Researcher: The target's only cysteine lies among aromatic side chains at the site this nanobody is modelled to cover. The target is a cytoplasmic protein from Enterobacterales, or possibly one domain of it.

Target sequence: MATTAKTIGRDWTQITDGTQEAFVQIFGSADACDSPVKPGEDHPAHSFSNRELTITKGTVFWVRSSWFEVNVRVVIS

Starting nanobody: QVQLVETGGGLVQAGGSLRLSCAASGRTSSIQEMAWFRQAPGTEREFVALIDRDGSTTYADSVKGRFVISRDNDKNMAYLQMNSLKSEDTAIYYCGASTFFRFGDGYSESLYKYWGQGTQVTVSS

Here is the predicted structure of the unmutated complex.
């Protein structure tokens, strides 16, 4: 797994597809959720700020910036 | 940056009890979750139990009702109380720790970055 980075805005961006574990660093404030499909605007979500996560196999992880952030930086490996 | 040392293993008769201890040192304030895994000869490491920073616990089905995981954050210790031991509980028991918050329901050994050397538990019939 190569380390990659993304700059993520308000639109939901898929980070993992559920086939592998991942390590994710979030720089800034973001909403995140597990969803098999792209979440809707009002989909329930967790809030994370400047957080380091392990994403389990089977989780389809989505991220967007918080409503008060233009962008967040997400590093995935 | 985090070191883990297990103690408390040994020989015990079936039906007996043992208490394992895992002492953490180094950057212990960064630990989000501690877990016990076990490995019998010829098998992969098997999840036993975990405890997060808030004290929430999860157990493998094979040990529910018999094993109790706990932690003492002031002493940087995790414990595994093993009751009603069976011969199939014979294994090397490993303490693992993660500094990452676990998102999702997986309990894979690859989610834990730090490991102790293991302590042998042998249950005789």
């Amino acid at each position: 797994m190569a380390t990659t980075a993304k700059t993520i805005g308000r639109d939901w961006t898929q980070i993992t597809d559920g086939t592998q574990e991942a390590f994710v660093q979030i720089f800034g404030s973001a909403d995140a959720c597990d969803s098999p499909v792209k979440p809707g605007e009002d989909h329930p979500a967790h809030s994370f700020s400047n957080r380091e996560l392990t994403i389990t196999k089977g989780t389809v992880f989505w991220v967007r910036s918080s409503w008060f952030e233009v962008n967040v930086r997400v590093v995935i490996s | 940056q985090v070191q883990l040392v297990e103690t408390g293993g040994g020989l015990v008769q079936a039906g007996g009890s043992l208490r394992l201890s895992c002492a953490a040192s180094g950057r212990t304030s960064s630990i989000q979750e501690m877990a016990w895994f076990r490995q019998a000869p010829g098998t992969e490491r098997e999840f036993v139990a975990l405890i997060d920073r808030d004290g929430s616990t999860t157990y493998a089905d094979s040990v529910k009702g018999r094993f109790v995981i706990s932690r003492d954050n002031d002493k940087n210790m995790a414990y595994l109380q093993m009751n009603s031991l069976k011969s199939e509980d014979t294994a090397i028991y490993y303490c693992g720790a993660s500094t990452f918050f676990r998102f999702g329901d997986g309990y894979s050994e690859s989610l834990y970055k730090y490991w102790g050397q293991g302590t042998q538990v042998t249950v005789s019939s």

How do they meet?

Modeller: The structures and binding outcomes here are all predictions, so experiments might show something different. Numbering runs sequentially along each chain, without an antibody scheme. Residues from 100 upward belong to the binder's CDR3 loop, and the lower numbers we discuss are the target's.

The backbones of F101 and F103 hydrogen-bond to the target's backbone at E52, T54 and T56, much like an added strand. The F103 ring nestles by that cysteine, C33, while F100 and F101 lie against L53. S108, S110 and L111 gather around the target's E21.

Researcher: Is the design with F103N and L111I a stronger binder?

Modeller: No, it is predicted to be far weaker. F103 originally fills a pocket lined by C33, D34, H46, F48, I55, T59 and F61, and L111 rests on E21. The mutant has no reliable placement on the target. Trading a buried ring for a small amide is the likely cause, though L111I could contribute.

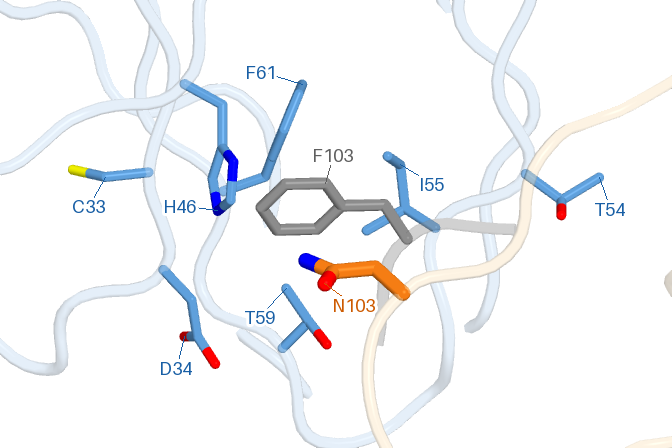
F103N laid onto the earlier pose, with the old side chain gray, the new one orange and target residues including C33, H46 and F61 blue. These views use one predicted model apiece and draw its polar contacts as dashes; the text goes by what most predictions agree on, which may be fewer bonds.

Researcher: Is it fair to say that G104R outperforms the running best?

Modeller: No, it is predicted to underperform badly. G104 only grazes T56 and T59, and with arginine no convincing complex emerges. The loop may need glycine's small size or backbone freedom beside F103.

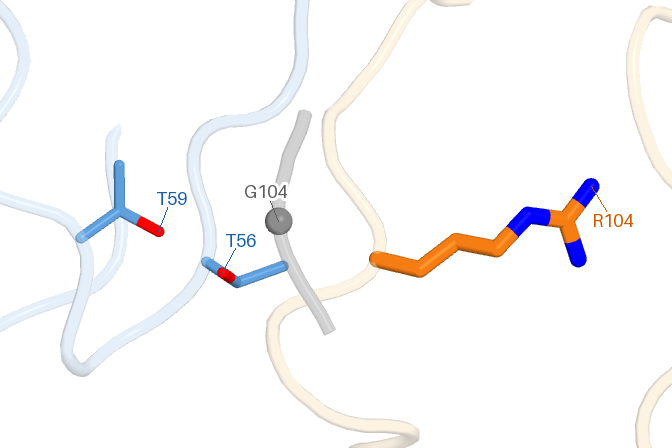
G104R laid onto the earlier pose, beside target T56 and T59.

Researcher: Is the design with F101Y and R102Y stronger or weaker than the running best?

Modeller: Much weaker, by prediction. F101 lies against F48, R51 and L53, and R102 against T56, but the double mutant's position is uncertain. An added hydroxyl may fit poorly at 101, or a ring at 102; the effects cannot be separated.

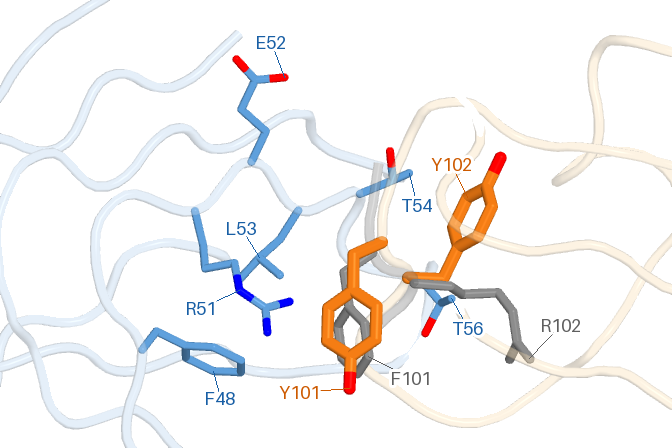
F101Y and R102Y, with target residues including F48, R51, L53 and T56.

Researcher: What is the expected outcome of F103L?

Modeller: Probably greatly diminished binding. The ring's contacts with H46, F48 and F61 give way to no dependable arrangement. Leucine is also hydrophobic, which suggests that the pocket needs the size and flat face of an aromatic ring.

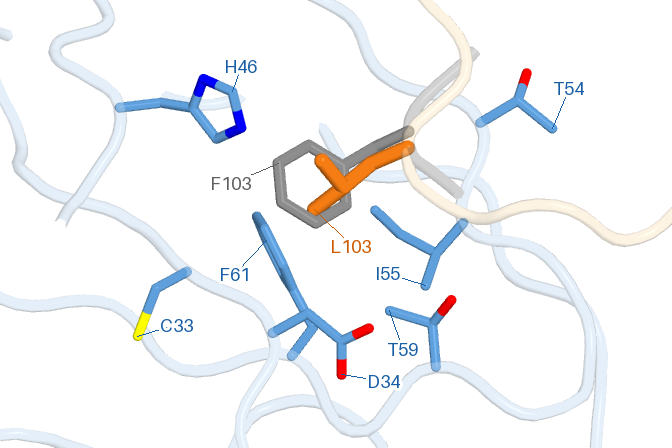
F103L among target residues including C33, H46, I55 and F61.

Researcher: Does G106L improve binding?

Modeller: No, it makes predicted binding much worse. G106 brushes T56, and the leucine design finds no clear seat on the target. A branched, oily side chain may be ill suited to this polar edge.

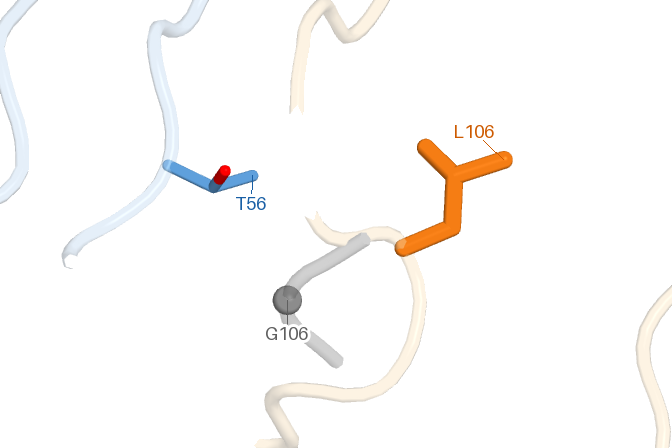
G106L beside target T56.

Researcher: Is the S108K design a stronger binder?

Modeller: No, it is modelled as far weaker. S108 hydrogen-bonds to E21, and lysine leaves the complex poorly defined. Opposite charges might seem a good match, but the short reach of serine's hydroxyl probably matters more.

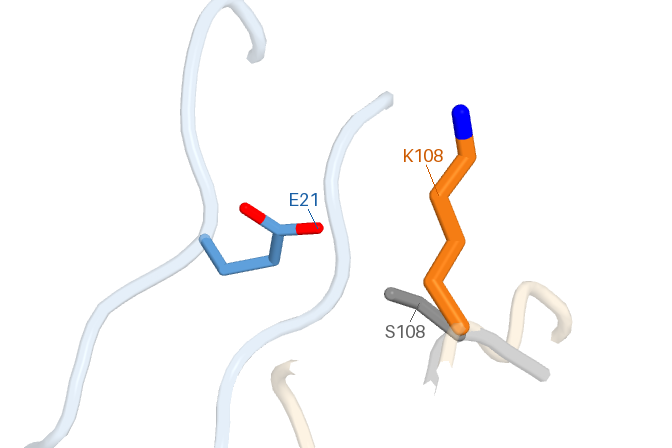
S108K beside target E21.

Researcher: Would you say that F100R with K113Q outperforms the running best?

Modeller: Yes, it is predicted to, and it replaces the starting design as the running best. R100 keeps phenylalanine's contacts with F23, E52 and L53 but gives up T54. Q113 just reaches T54, whereas lysine has no lasting contact. Arginine may offer both a packing surface and a charge that suits E52, but neither mutation can take the credit alone.

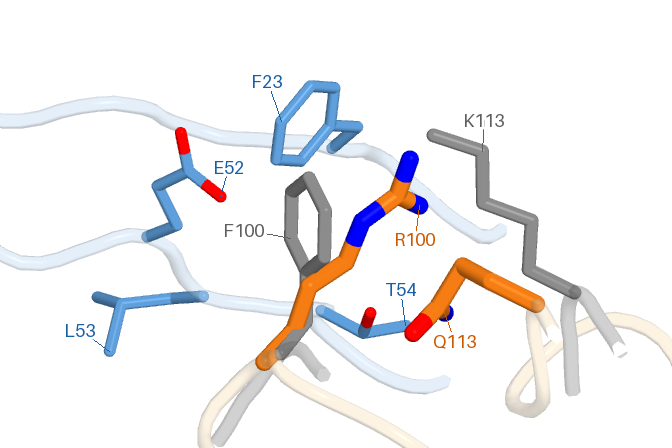
F100R and K113Q, with target F23, E52, L53 and T54.

Researcher: Does adding R100Y and S108R give a stronger or weaker binder?

Modeller: A far weaker one, as modelled. R100's packing against F23, E52 and L53 and S108's bond to E21 give way to an unresolved interface. The S108K result makes another long, positive residue at 108 suspect, though tyrosine may also hurt.

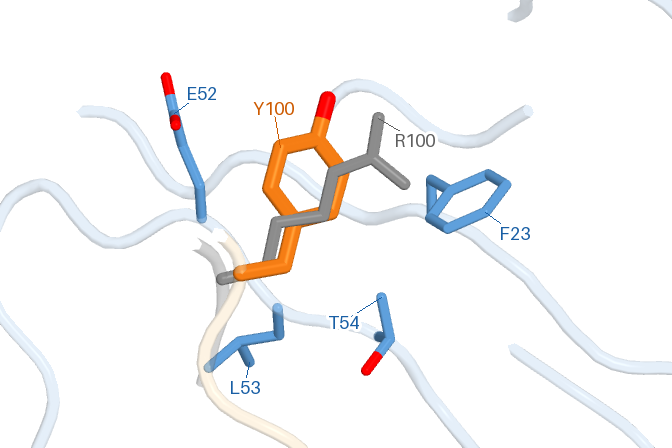
R100Y with target F23, E52, L53 and T54.

Researcher: What should we expect from L111Q?

Modeller: Probably improved binding, so the mutation is carried forward. In the running best, L111 leans on T54. Glutamine keeps that contact while packing against E21 and hydrogen-bonding to it. An amide plausibly suits these polar neighbours better than leucine does, and the gain comes even though R102 loses its contact with T56.

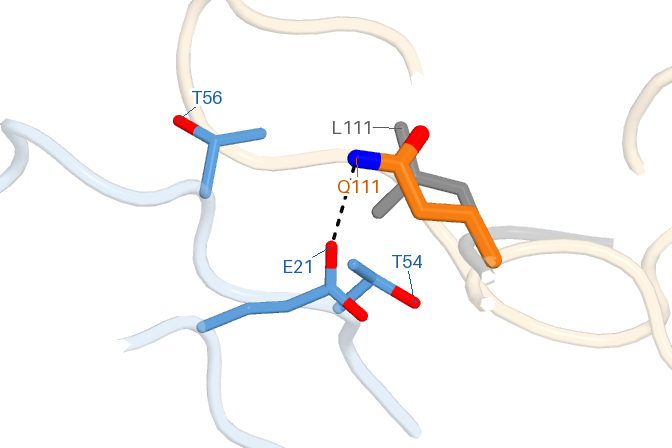
L111Q with target E21, T54 and T56.

Researcher: Does R100H improve binding?

Modeller: No, it makes computed binding worse. Histidine still meets F23, E52 and L53 and adds a hydrogen bond to T54, but Q111 stops packing against E21. That loss, or the loss of a full positive charge near E52, may outweigh the new bond.

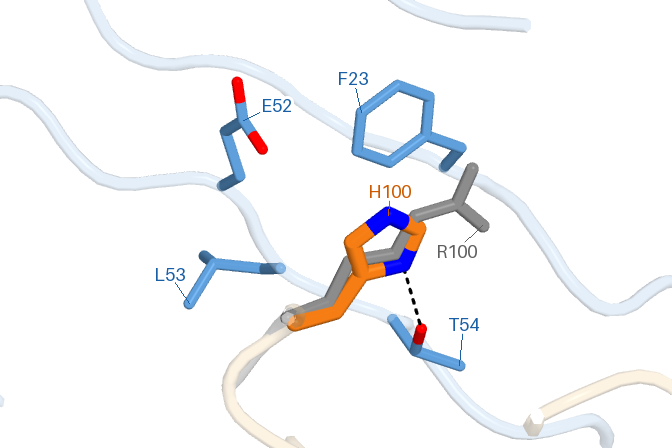
R100H with target F23, E52, L53 and T54.

Researcher: Is the G104Q design a stronger binder?

Modeller: No, it is expected to be much weaker. Glycine's light touch on T56 and T59 is replaced by no trustworthy fit. Glutamine is neutral, so charge alone is unlikely to explain the earlier G104R result.

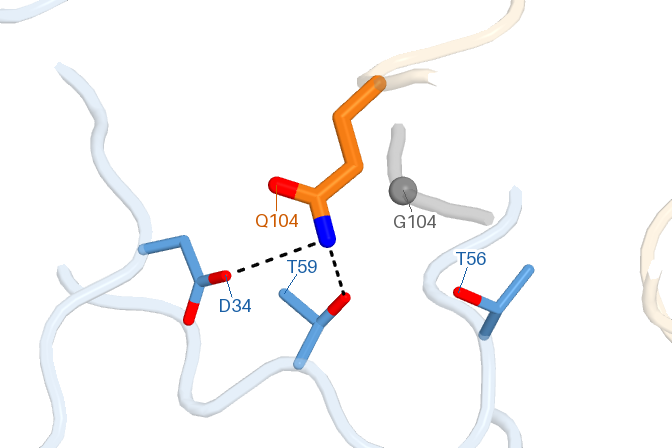
G104Q with target D34, T56 and T59.

Researcher: Can we say that F103A outperforms the running best?

Modeller: No, it is predicted to fall far short. Alanine removes the ring that spans the pocket from C33 to F61, and the binder's placement becomes doubtful. Alanine could in principle make the same backbone bonds to T54 and T56, so those seem insufficient without the ring.

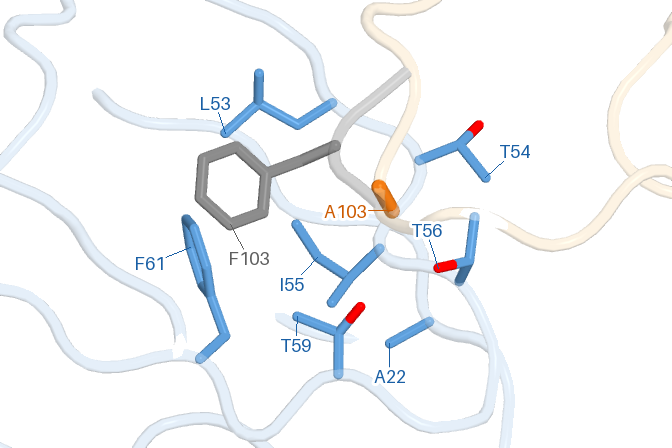
F103A laid onto the earlier pose, with target residues including I55, T59 and F61.

Researcher: Is the design with R100E and F101S stronger or weaker?

Modeller: Far weaker in the prediction, with no settled binding mode. Before the change, R100 touches F23, E52 and L53, and F101 covers F48, R51 and L53. Glutamate may repel E52, and serine offers little packing surface; either or both could be responsible.

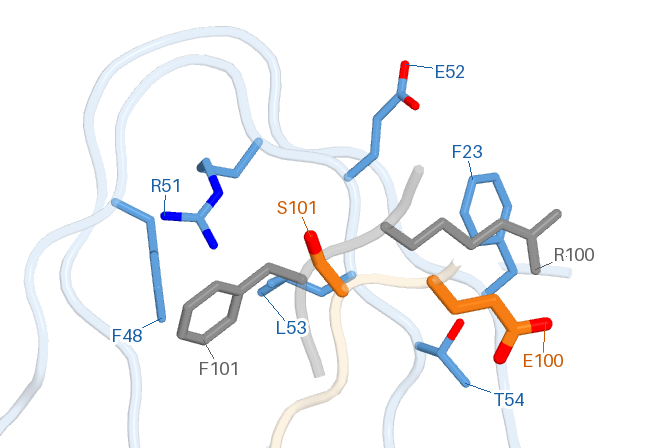
R100E and F101S, with target residues including F23, F48, E52 and L53.

Researcher: What is the expected outcome of D105E with S108Y?

Modeller: Probably diminished binding. E105 keeps the backbone hydrogen bond that D105 makes to T56, but Y108 merely skims E21, where serine forms a hydrogen bond. That missing bond is the likelier explanation, although the mutations are not tested apart.

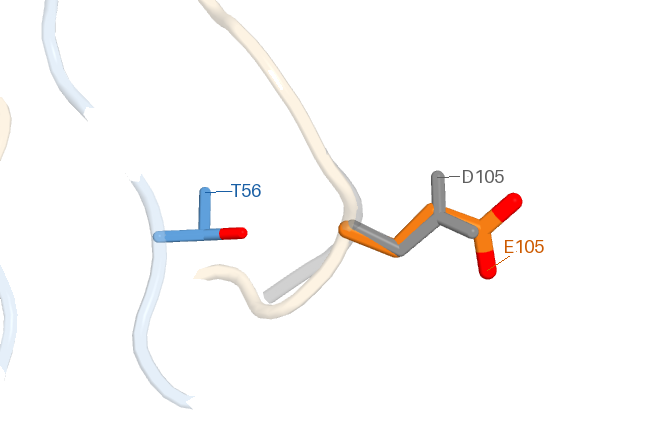
D105E beside target T56.

Researcher: Does F103N by itself improve binding?

Modeller: No, it makes predicted binding far worse. Phenylalanine's pocket contacts again give way to no credible complex. This time position 111 is left alone, so asparagine is enough to do the damage, presumably by being too small and polar.

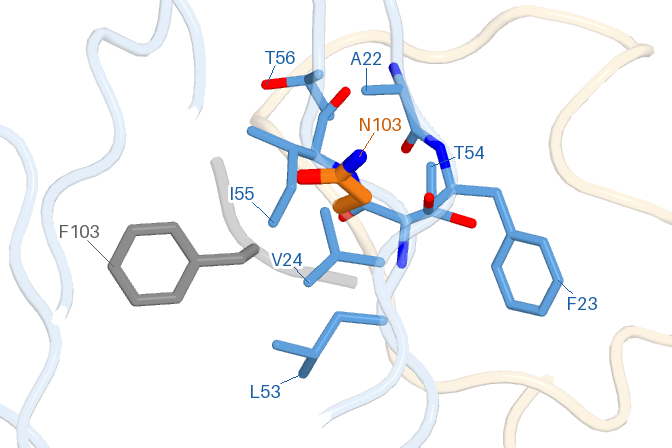
F103N laid onto the earlier pose, with target residues including F23, T54, I55 and T56.

Researcher: Is the G104T design a stronger binder?

Modeller: No, it is computed to be much weaker. Where glycine slips past T56 and T59, threonine leaves the docking uncertain. Since this compact residue fares like arginine and glutamine, the position may have no room for a side chain, or may need a backbone bend that favors glycine.

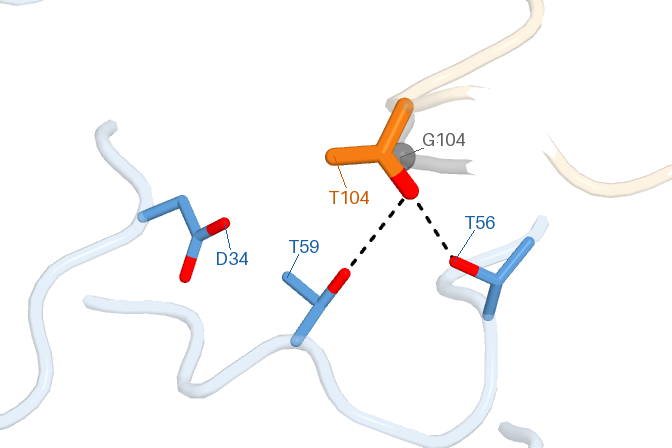
G104T with target D34, T56 and T59.

Researcher: Is it fair to say that G106D outperforms the running best?

Modeller: Yes, it is predicted to bind better, and it is kept. Glycine scarcely reaches T56, whereas aspartate packs against T56 and K57. Added contact and attraction to K57 may outweigh the nearby like charge of E21. Set beside G106L, made in an earlier background, this suggests that the edge accepts a side chain if its chemistry fits.

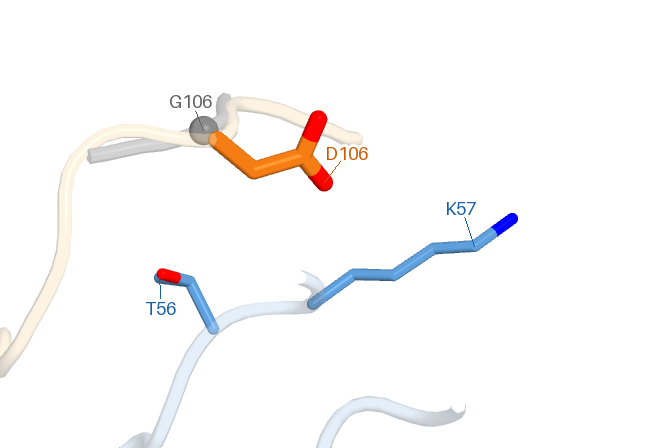
G106D with target T56 and K57.

Researcher: Which design is best overall?

Modeller: The one carrying F100R, G106D, L111Q and K113Q. It is predicted to bind far better than the starting nanobody, and its interface is modelled with confidence.

Final sequence: QVQLVETGGGLVQAGGSLRLSCAASGRTSSIQEMAWFRQAPGTEREFVALIDRDGSTTYADSVKGRFVISRDNDKNMAYLQMNSLKSEDTAIYYCGASTRFRFGDDYSESQYQYWGQGTQVTVSS

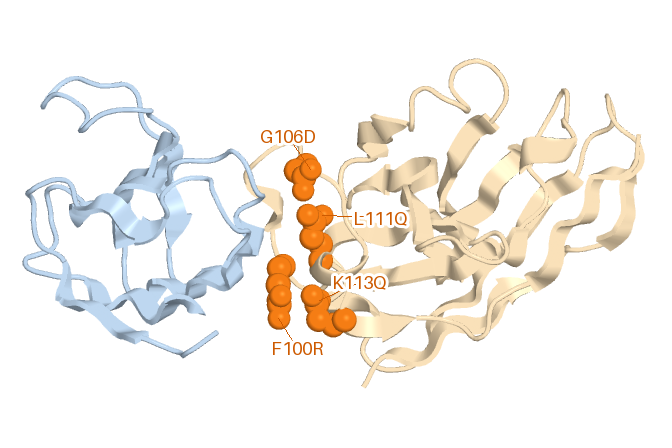
The whole final complex, with the target pale blue, the binder pale orange and the side chains that differ from the start as orange spheres.

Researcher: What does this target want from a binder?

Modeller: The predictions favor a CDR3 that pairs its backbone with the target's E52 to T56 stretch, places F103 in the pocket by C33, H46, F48 and F61, and follows it with glycine at 104. They also support keeping F101 against R51 and L53, although it is only ever changed alongside another residue.

Around that core they favor polar side chains matched to their neighbours: arginine at 100 near E52, aspartate at 106 near K57, and S108, S110 and Q111 hydrogen-bonding to E21. S110 is never varied, and the contribution of Q113 is not isolated.

They argue against smaller, nonaromatic residues at 103, side chains at 104, leucine at 106, histidine in place of arginine at 100, and long or bulky residues at 108, even when the charge looks complementary.